Antibody Fv variants against a Eubacteriales HNH domain-containing protein

The surface this Fv covered on its target, an HNH domain-containing protein from Eubacteriales, combined a helix bearing glutamine and arginine, neighbouring strands, and a histidine-rich patch. Any effect on binding described here came from a model that predicts structures, as did every contact, and nothing was measured at the bench.

Target: MTERLLNWLKSLIASGDVHPFYCSSQWVRLSHEVLDMDKHECQICKQRGRYRRADLVHHVNHVKDAPERALDIWYTDADGNRKRNLISVCKDCHETVCHPERMRKCSGGAPLTIERWD

Starting Fv: VH: EVQLLESGGGLVQPGGSLRLSCAASGFTEPISVDSWVRQAPGKGLEWVSSIISRAGATYYADSVKGRFTISRDNSKNTLYLQMNSLRAEDTAVYYCARNNFNFGPTSTLTIVWGQGTTVTVSS VL: QAVLTQPASLSASPGASASLTCTLRSGISVGEYGIYWYQQKPGSPPQYLLRYMSDSDKQQGSGVPSRFSGSKDASANAGILLISGLQSEDEADYYCMIFDGNILVFGGGTKLTVL

Structure prediction before any mutation:
Amino acid sequence: MTERLLNWLKSLIASGDVHPFYCSSQWVRLSHEVLDMDKHECQICKQRGRYRRADLVHHVNHVKDAPERALDIWYTDADGNRKRNLISVCKDCHETVCHPERMRKCSGGAPLTIERWD
Amino acid sequence: EVQLLESGGGLVQPGGSLRLSCAASGFTEPISVDSWVRQAPGKGLEWVSSIISRAGATYYADSVKGRFTISRDNSKNTLYLQMNSLRAEDTAVYYCARNNFNFGPTSTLTIVWGQGTTVTVSS
Amino acid sequence: QAVLTQPASLSASPGASASLTCTLRSGISVGEYGIYWYQQKPGSPPQYLLRYMSDSDKQQGSGVPSRFSGSKDASANAGILLISGLQSEDEADYYCMIFDGNILVFGGGTKLTVL
Repeated sequence: MTERLLNWLKSLIASGDVHPFYCSSQWVRLSHEVLDMDKHECQICKQRGRYRRADLVHHVNHVKDAPERALDIWYTDADGNRKRNLISVCKDCHETVCHPERMRKCSGGAPLTIERWD
Repeated sequence: EVQLLESGGGLVQPGGSLRLSCAASGFTEPISVDSWVRQAPGKGLEWVSSIISRAGATYYADSVKGRFTISRDNSKNTLYLQMNSLRAEDTAVYYCARNNFNFGPTSTLTIVWGQGTTVTVSS
Repeated sequence: QAVLTQPASLSASPGASASLTCTLRSGISVGEYGIYWYQQKPGSPPQYLLRYMSDSDKQQGSGVPSRFSGSKDASANAGILLISGLQSEDEADYYCMIFDGNILVFGGGTKLTVL
């Protein structure tokens, strides 16, 4: 990630709206690369032994907490282990497991409401 | 090493209450789904409840809805099951189980189980 | 109708093979689910044995001998745990499980006796 892009993303976080980042060409190209890498399979469902089409790419390290990693597919955790930072997920797993980093349409739209499962 | 340790079981009269705890250690995963699973004497395994660590969404078996409440304290990495209006059929060993989502290069999905804590509901 | 059905008991001789079945109810296809298998001995928590989705997507539990293996019988809509070269310590209760989203669904368990 370039210093210019990182400074822009930090300004979006400070303004409280990171939606323009998710519409950026850098993110859109990277998200397609991650989906292709994961064969469009939801990585959460796969770990549960189910095949489900992935529609989204989720930040394991939230962009607000680690903006310098926003375009990193991998990261190193505190124990020195290499982990995925970007994973392909289906909408249901994004809403019910990953939760708070909802992707919004780039053209804008009504806010999504996360419904709890009871 | 990844470990789960249950506590809080005991003998209680019908209609009474207990709170079970499950302390987790050795976990570094940012996402988990925590569950309580019970086993009555001489019976099979029965799922009781689940909670999602990030979303806080909760799920309950029909047999416990309205009487049991699952919760977490993320600062203590501890899972709870508040059991109210206890009945004789709630007598069981209660296990906590954690479904870790590990996305490392050697992805190994397992559910980690605790050793269990015994709840006896009897007059 | 139960989601997962296992026979209550099964007997086999030492050195033989046992084939434990886990049948999904009608309307649910075994081809769409990873089947988890657990072994439980008296007084102990269940121990993870293996997960089987397909020959290219399976996992053996840590320390679990290779004589334990999983498969599926699509015509019977069932997951299968095969235990070959049976030993006396394989006498235990065996449970299958699937994920239904964030819910764990267990079979009723099979008591394996090695005679």

Heavy and light chain residues carry H: and L:, and unprefixed residues belong to the target. Numbering is sequential along each chain rather than by an antibody scheme.

Initially, CDR-H3 lay against I44, Q47 and R48 in the helix, CDR-H2 faced H58, H62 and H99, and the light chain covered Q47 through Y51. Each round was built on and compared with the reference, meaning the best design so far.

Round 1 tested H:R54E/H:L109S. The arginine had hydrogen-bonded to H58, H62 and the V60 backbone, while the leucine rested on Q47 and R48. Predicted binding was essentially unchanged, and the reference stayed. Glutamate bonded to H62 and serine to the Q47 backbone, perhaps offsetting the contacts given up.

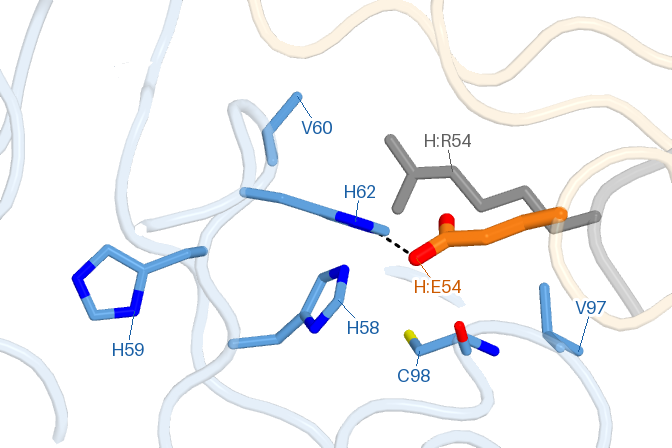
H:R54E, with the old side chain in gray, the new one in orange, and target residues including H58, V60 and H62 in blue. Only one of the repeated predictions is pictured each time, with dashes for its possible hydrogen bonds; some don't hold up in repeat predictions, and the text doesn't count them.

Round 2 made H:A55S in CDR-H2, where alanine touched H99. This gave a predicted gain and became the reference. Serine kept the H99 contact and hydrogen-bonded to the T96 backbone, although H:I52 lost touch with T96. The hydroxyl probably satisfied a backbone polar group while adding little bulk.

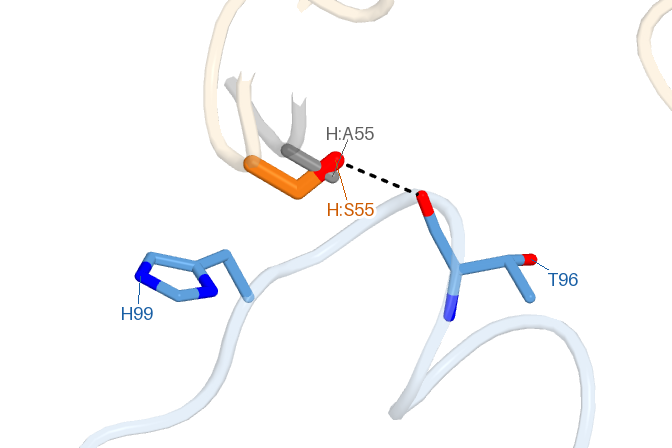
H:A55S beside T96 and H99.

Round 3 combined H:R54Y/H:F103D. The arginine had bonded to V60 and H62. The CDR-H3 phenylalanine had nestled among Q43, Q47, R84 and I87, pairing backbones with R84. A large predicted loss followed, and the pair was dropped. No reliable pose emerged. Putting a charge where a ring had packed was a plausible cause, but neither mutation was tested alone.

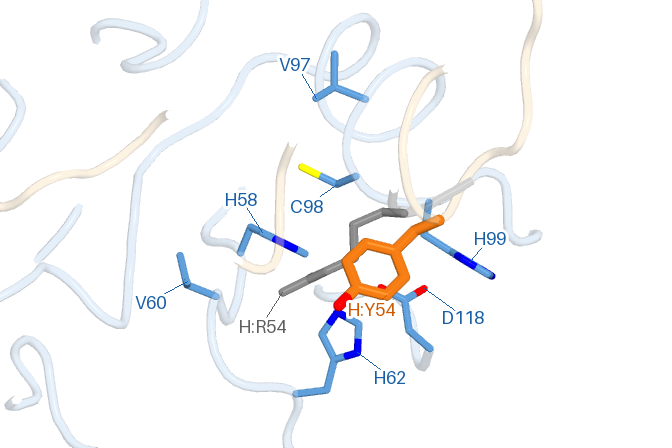
H:R54Y near H58, H62 and C98.

Round 4 tried H:F103P/L:D57A, replacing that same ring and a CDR-L2 aspartate bonded to Y51. Predicted binding was reduced, so the reference stood. The Fv could not be placed with confidence. Proline lacks both an aromatic ring and a backbone NH, which might have disturbed the R84 pairing, though losing the Y51 bond could also have mattered.

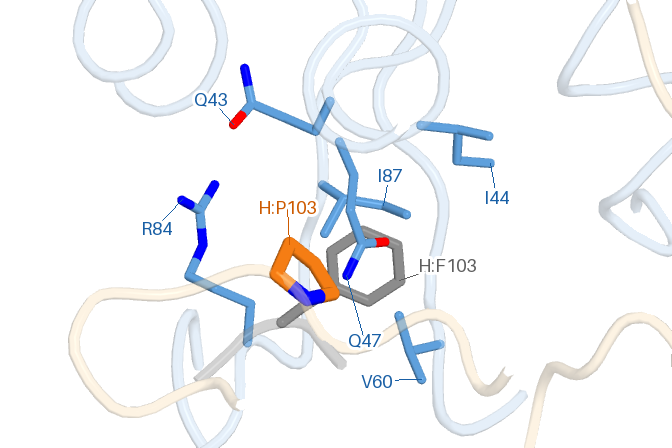
H:F103P among Q43, Q47, R84 and I87.

Round 5 introduced L:Y36H/L:F99R. The tyrosine had bonded to the Q47 backbone, and the CDR-L3 phenylalanine lay against R48. The pair was predicted to be strongly deleterious and was discarded. With no dependable pose, repulsion between the new arginine and R48 remained a guess, as did histidine falling short of Q47.

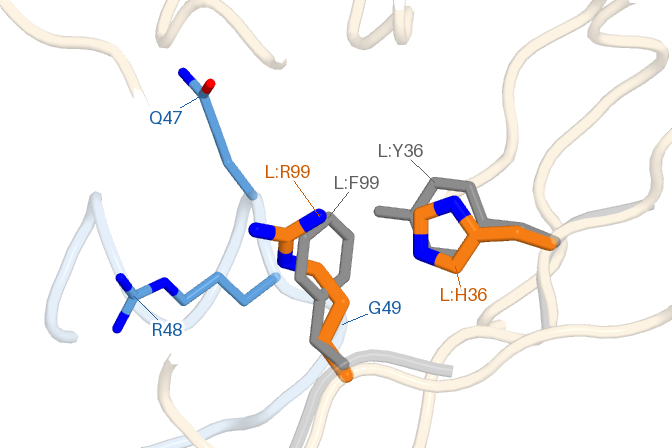
L:Y36H/L:F99R with Q47, R48 and G49.

Round 6 made H:T28H/H:N102Q. The CDR-H1 threonine had grazed D77 and D79, and the CDR-H3 asparagine bonded to Q47 through its backbone. This was predicted to be neutral and was not kept. Histidine contacted A78 and bonded to D79, to no evident benefit. Glutamine preserved the Q47 bond, as expected for a main-chain interaction.

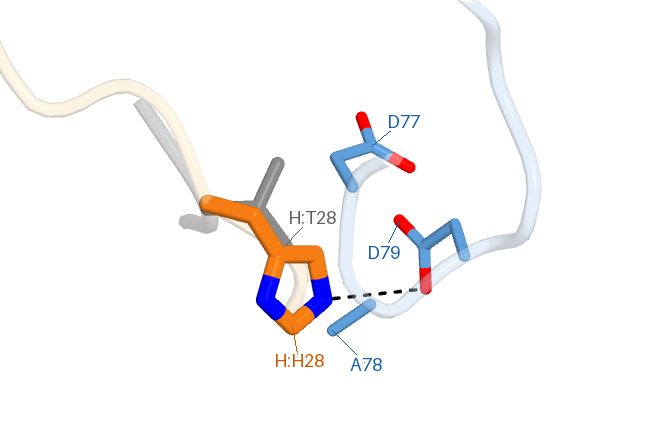
H:T28H alongside D77, A78 and D79.

Round 7 tested H:R54E alone, replacing the arginine that bonded to V60 and H62 and touched C98. Predicted binding stayed about level, leaving the reference in place. Glutamate bonded to H58 and H62 and still touched C98. Histidines can donate or accept hydrogen bonds, which may explain why either charge was accommodated.

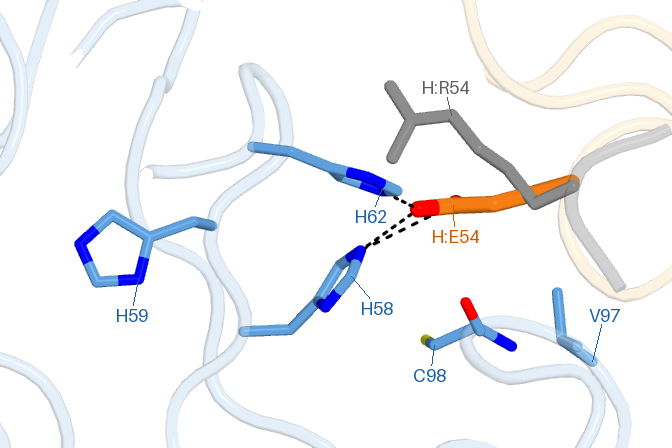
H:R54E near H58, H62 and C98, with the old binder overlaid on the new pose.

Round 8 made L:E32D in CDR-L1, where the glutamate's backbone bonded to R50. There was no appreciable predicted change, and glutamate stayed. Aspartate made the same bond, which presumably did not depend on side-chain length.

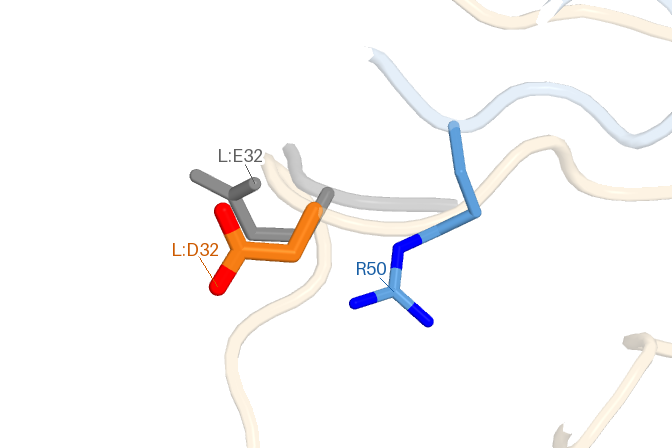
L:E32D next to R50.

Round 9 paired H:R54W/H:S55Q. The arginine had bonded to V60 and H62, and the serine to the T96 backbone. The result was a predicted loss, and neither was retained. Tryptophan leaned on H62, C98 and H99, and glutamine on C98 through P100, but neither formed a hydrogen bond. Extra packing apparently failed to replace those polar contacts.

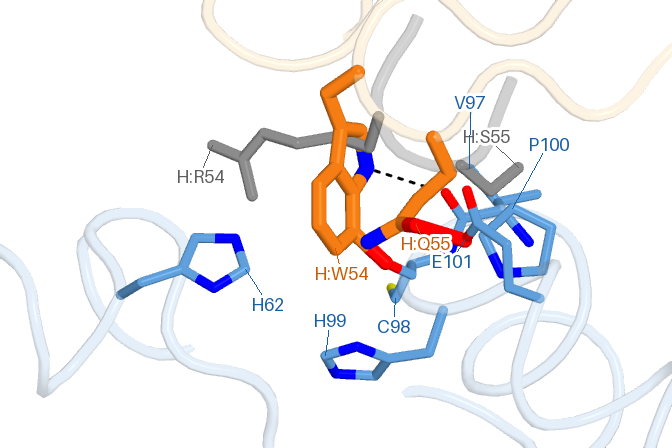
H:R54W/H:S55Q near H62, C98, H99 and P100, with the old binder overlaid on the new pose.

Round 10 tested L:F99S, replacing the ring against R48. Predicted binding was sharply reduced, and the mutation was rejected. No trustworthy pose was obtained, but this single change suggested that R48 needed a sizeable nonpolar neighbour, consistent with round 5.

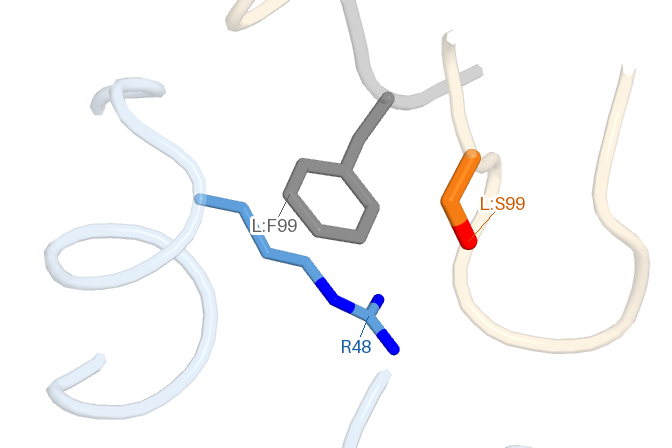
L:F99S beside R48.

Round 11 made H:N99Q at a CDR-H3 position with no consistent target contact. It was predicted to be beneficial and joined the reference. Glutamine hydrogen-bonded to R48, and the H:L109 backbone gained a bond to Q47. One extra methylene probably brought the amide within reach.

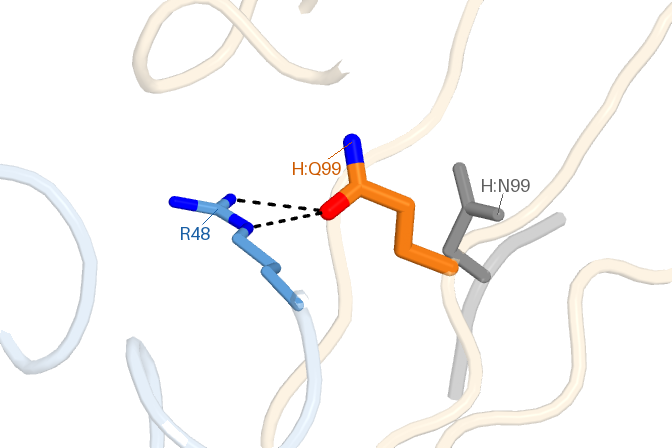
H:N99Q beside R48.

Round 12 tried H:R54S. In this reference, arginine bonded to H58, H62 and V60 and also touched C98 and H99. Predicted binding was about the same, so arginine remained. Serine made only a bond to the V97 backbone, suggesting that arginine's extensive contacts brought little net advantage.

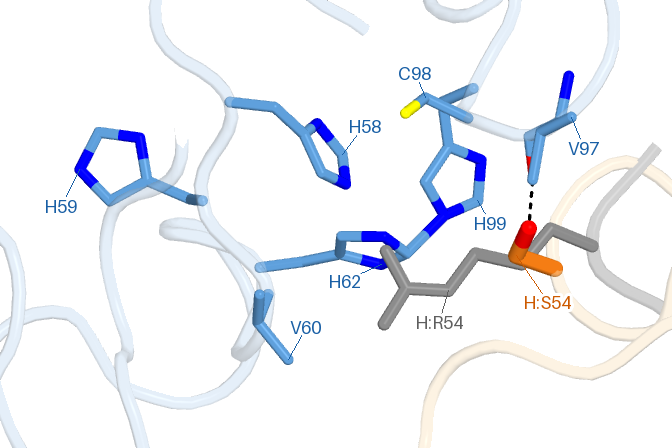
H:R54S with H58, H62 and V97.

Round 13 introduced H:N102W, where asparagine bonded to K83 and, through its backbone, to Q47. The swap was predicted to be neutral and was set aside. Tryptophan kept the Q47 bond and lay against N81 and K83, while H:P105 met W74. Packing may have compensated for the lost K83 bond.

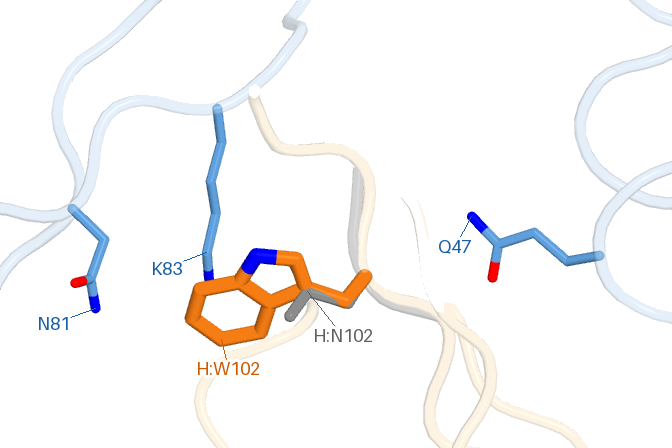
H:N102W with Q47, N81 and K83.

Round 14 combined H:R54E/L:F99L, changing the arginine at H58, V60 and H62 and the ring on R48. A large predicted gain made this the reference. Glutamate bonded to both histidines, and leucine stayed against R48. Elsewhere, H:T28 settled onto D77 and D79 and H:P105 onto W74, while H:S55 lost its T96 and H99 contacts and L:G34 its G49 bond.

Leucine may have let the Fv seat differently while keeping a nonpolar surface on R48. However, it was never tested alone, and H:R54E had been neutral only in an earlier reference, so the credit belonged to the pair.

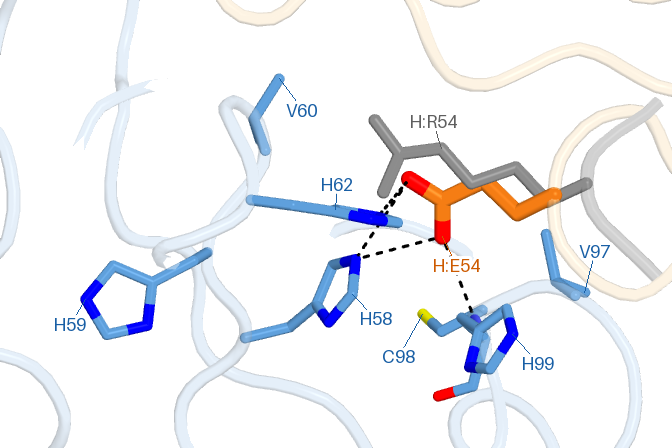
H:R54E among H58, H62, C98 and H99.

Round 15 made L:D57E, at an aspartate that by then only brushed G49. Neither a gain nor a loss was predicted, and aspartate stayed. Glutamate found no stable partner, although L:R51 gained a bond to the Q47 backbone. The position seemed peripheral in this pose.

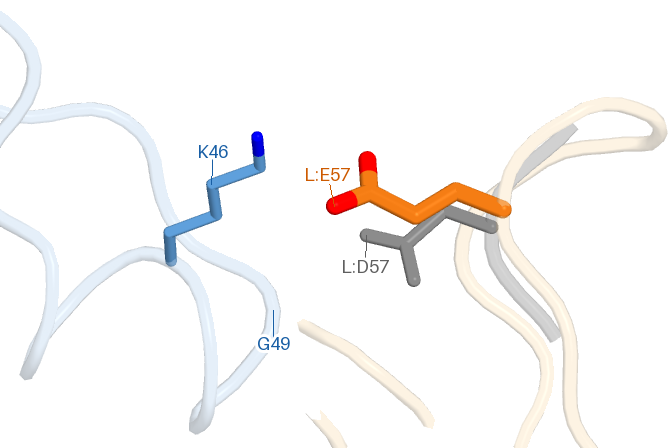
L:D57E near K46 and G49.

Round 16 tested H:I31V/H:F101M. The CDR-H1 isoleucine had lightly touched H58, V60, I87 and V97, and the CDR-H3 phenylalanine covered I44, Q47 and R48. Predicted binding was greatly reduced, and the reference held. Valine skimmed I44 and V97, methionine retained only I44, and H:T28 lost D77 and D79. Thinner packing over the helix was a likely cause, though the two mutations could not be separated.

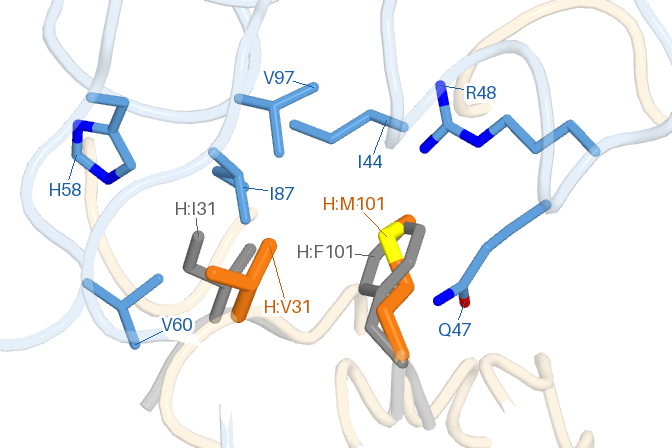
H:I31V/H:F101M with I44, Q47, R48 and V97.

Round 17 made H:T28E, where threonine bonded to D77 and rested against both D77 and D79. This was predicted to be deleterious and was not adopted. Glutamate held no lasting contact, and H:P105 left W74, although H:F27 reached D77. The two aspartates probably repelled the added negative charge, whereas histidine had been tolerated in round 6.

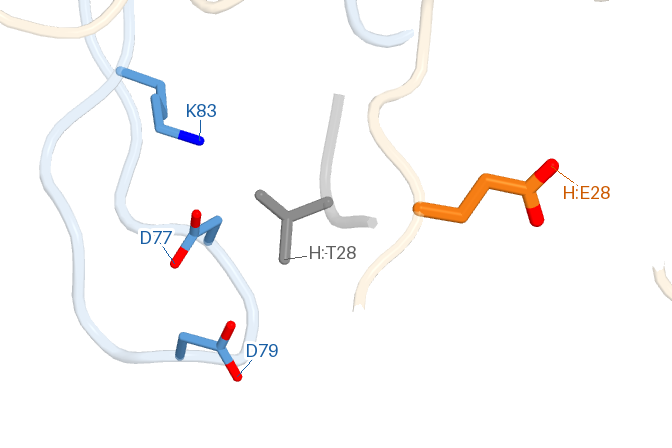
H:T28E near D77, D79 and K83.

The best design overall was the round 14 reference, carrying H:R54E/H:A55S/H:N99Q/L:F99L. Its interface was modelled with confidence, and predicted binding was greatly improved over the start.

Final Fv: VH: EVQLLESGGGLVQPGGSLRLSCAASGFTEPISVDSWVRQAPGKGLEWVSSIISESGATYYADSVKGRFTISRDNSKNTLYLQMNSLRAEDTAVYYCARQNFNFGPTSTLTIVWGQGTTVTVSS VL: QAVLTQPASLSASPGASASLTCTLRSGISVGEYGIYWYQQKPGSPPQYLLRYMSDSDKQQGSGVPSRFSGSKDASANAGILLISGLQSEDEADYYCMILDGNILVFGGGTKLTVL

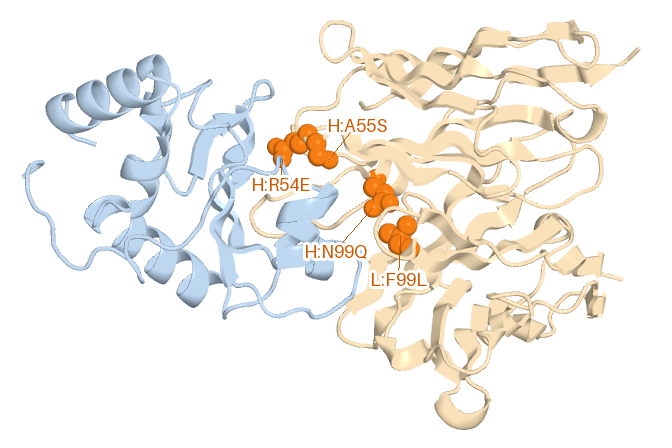
The final complex, with the target in pale blue, the binder in pale orange, and side chains differing from the start as orange spheres.

The predictions favored a binder that enclosed the helix around Q47 and R48. That meant aromatic rings at H:F101 and H:F103, although both were only replaced in paired mutations, a nonpolar side chain such as L:L99 against R48, and an amide long enough to reach R48 at H:Q99. Near the histidines, they favored hydrogen-bonding residues, with H:E54 beside the small H:S55, though arginine and serine also served at the former position. The uncharged H:T28 suited D77 and D79. Positions that bonded through their backbones, H:N102 and L:E32, accepted the substitutions tried.

The changes to avoid, by these predictions, were a small polar or positive residue in place of L:L99, an acid facing D77 and D79, tryptophan and glutamine together in place of H:E54 and H:S55, and combinations that removed either CDR-H3 phenylalanine.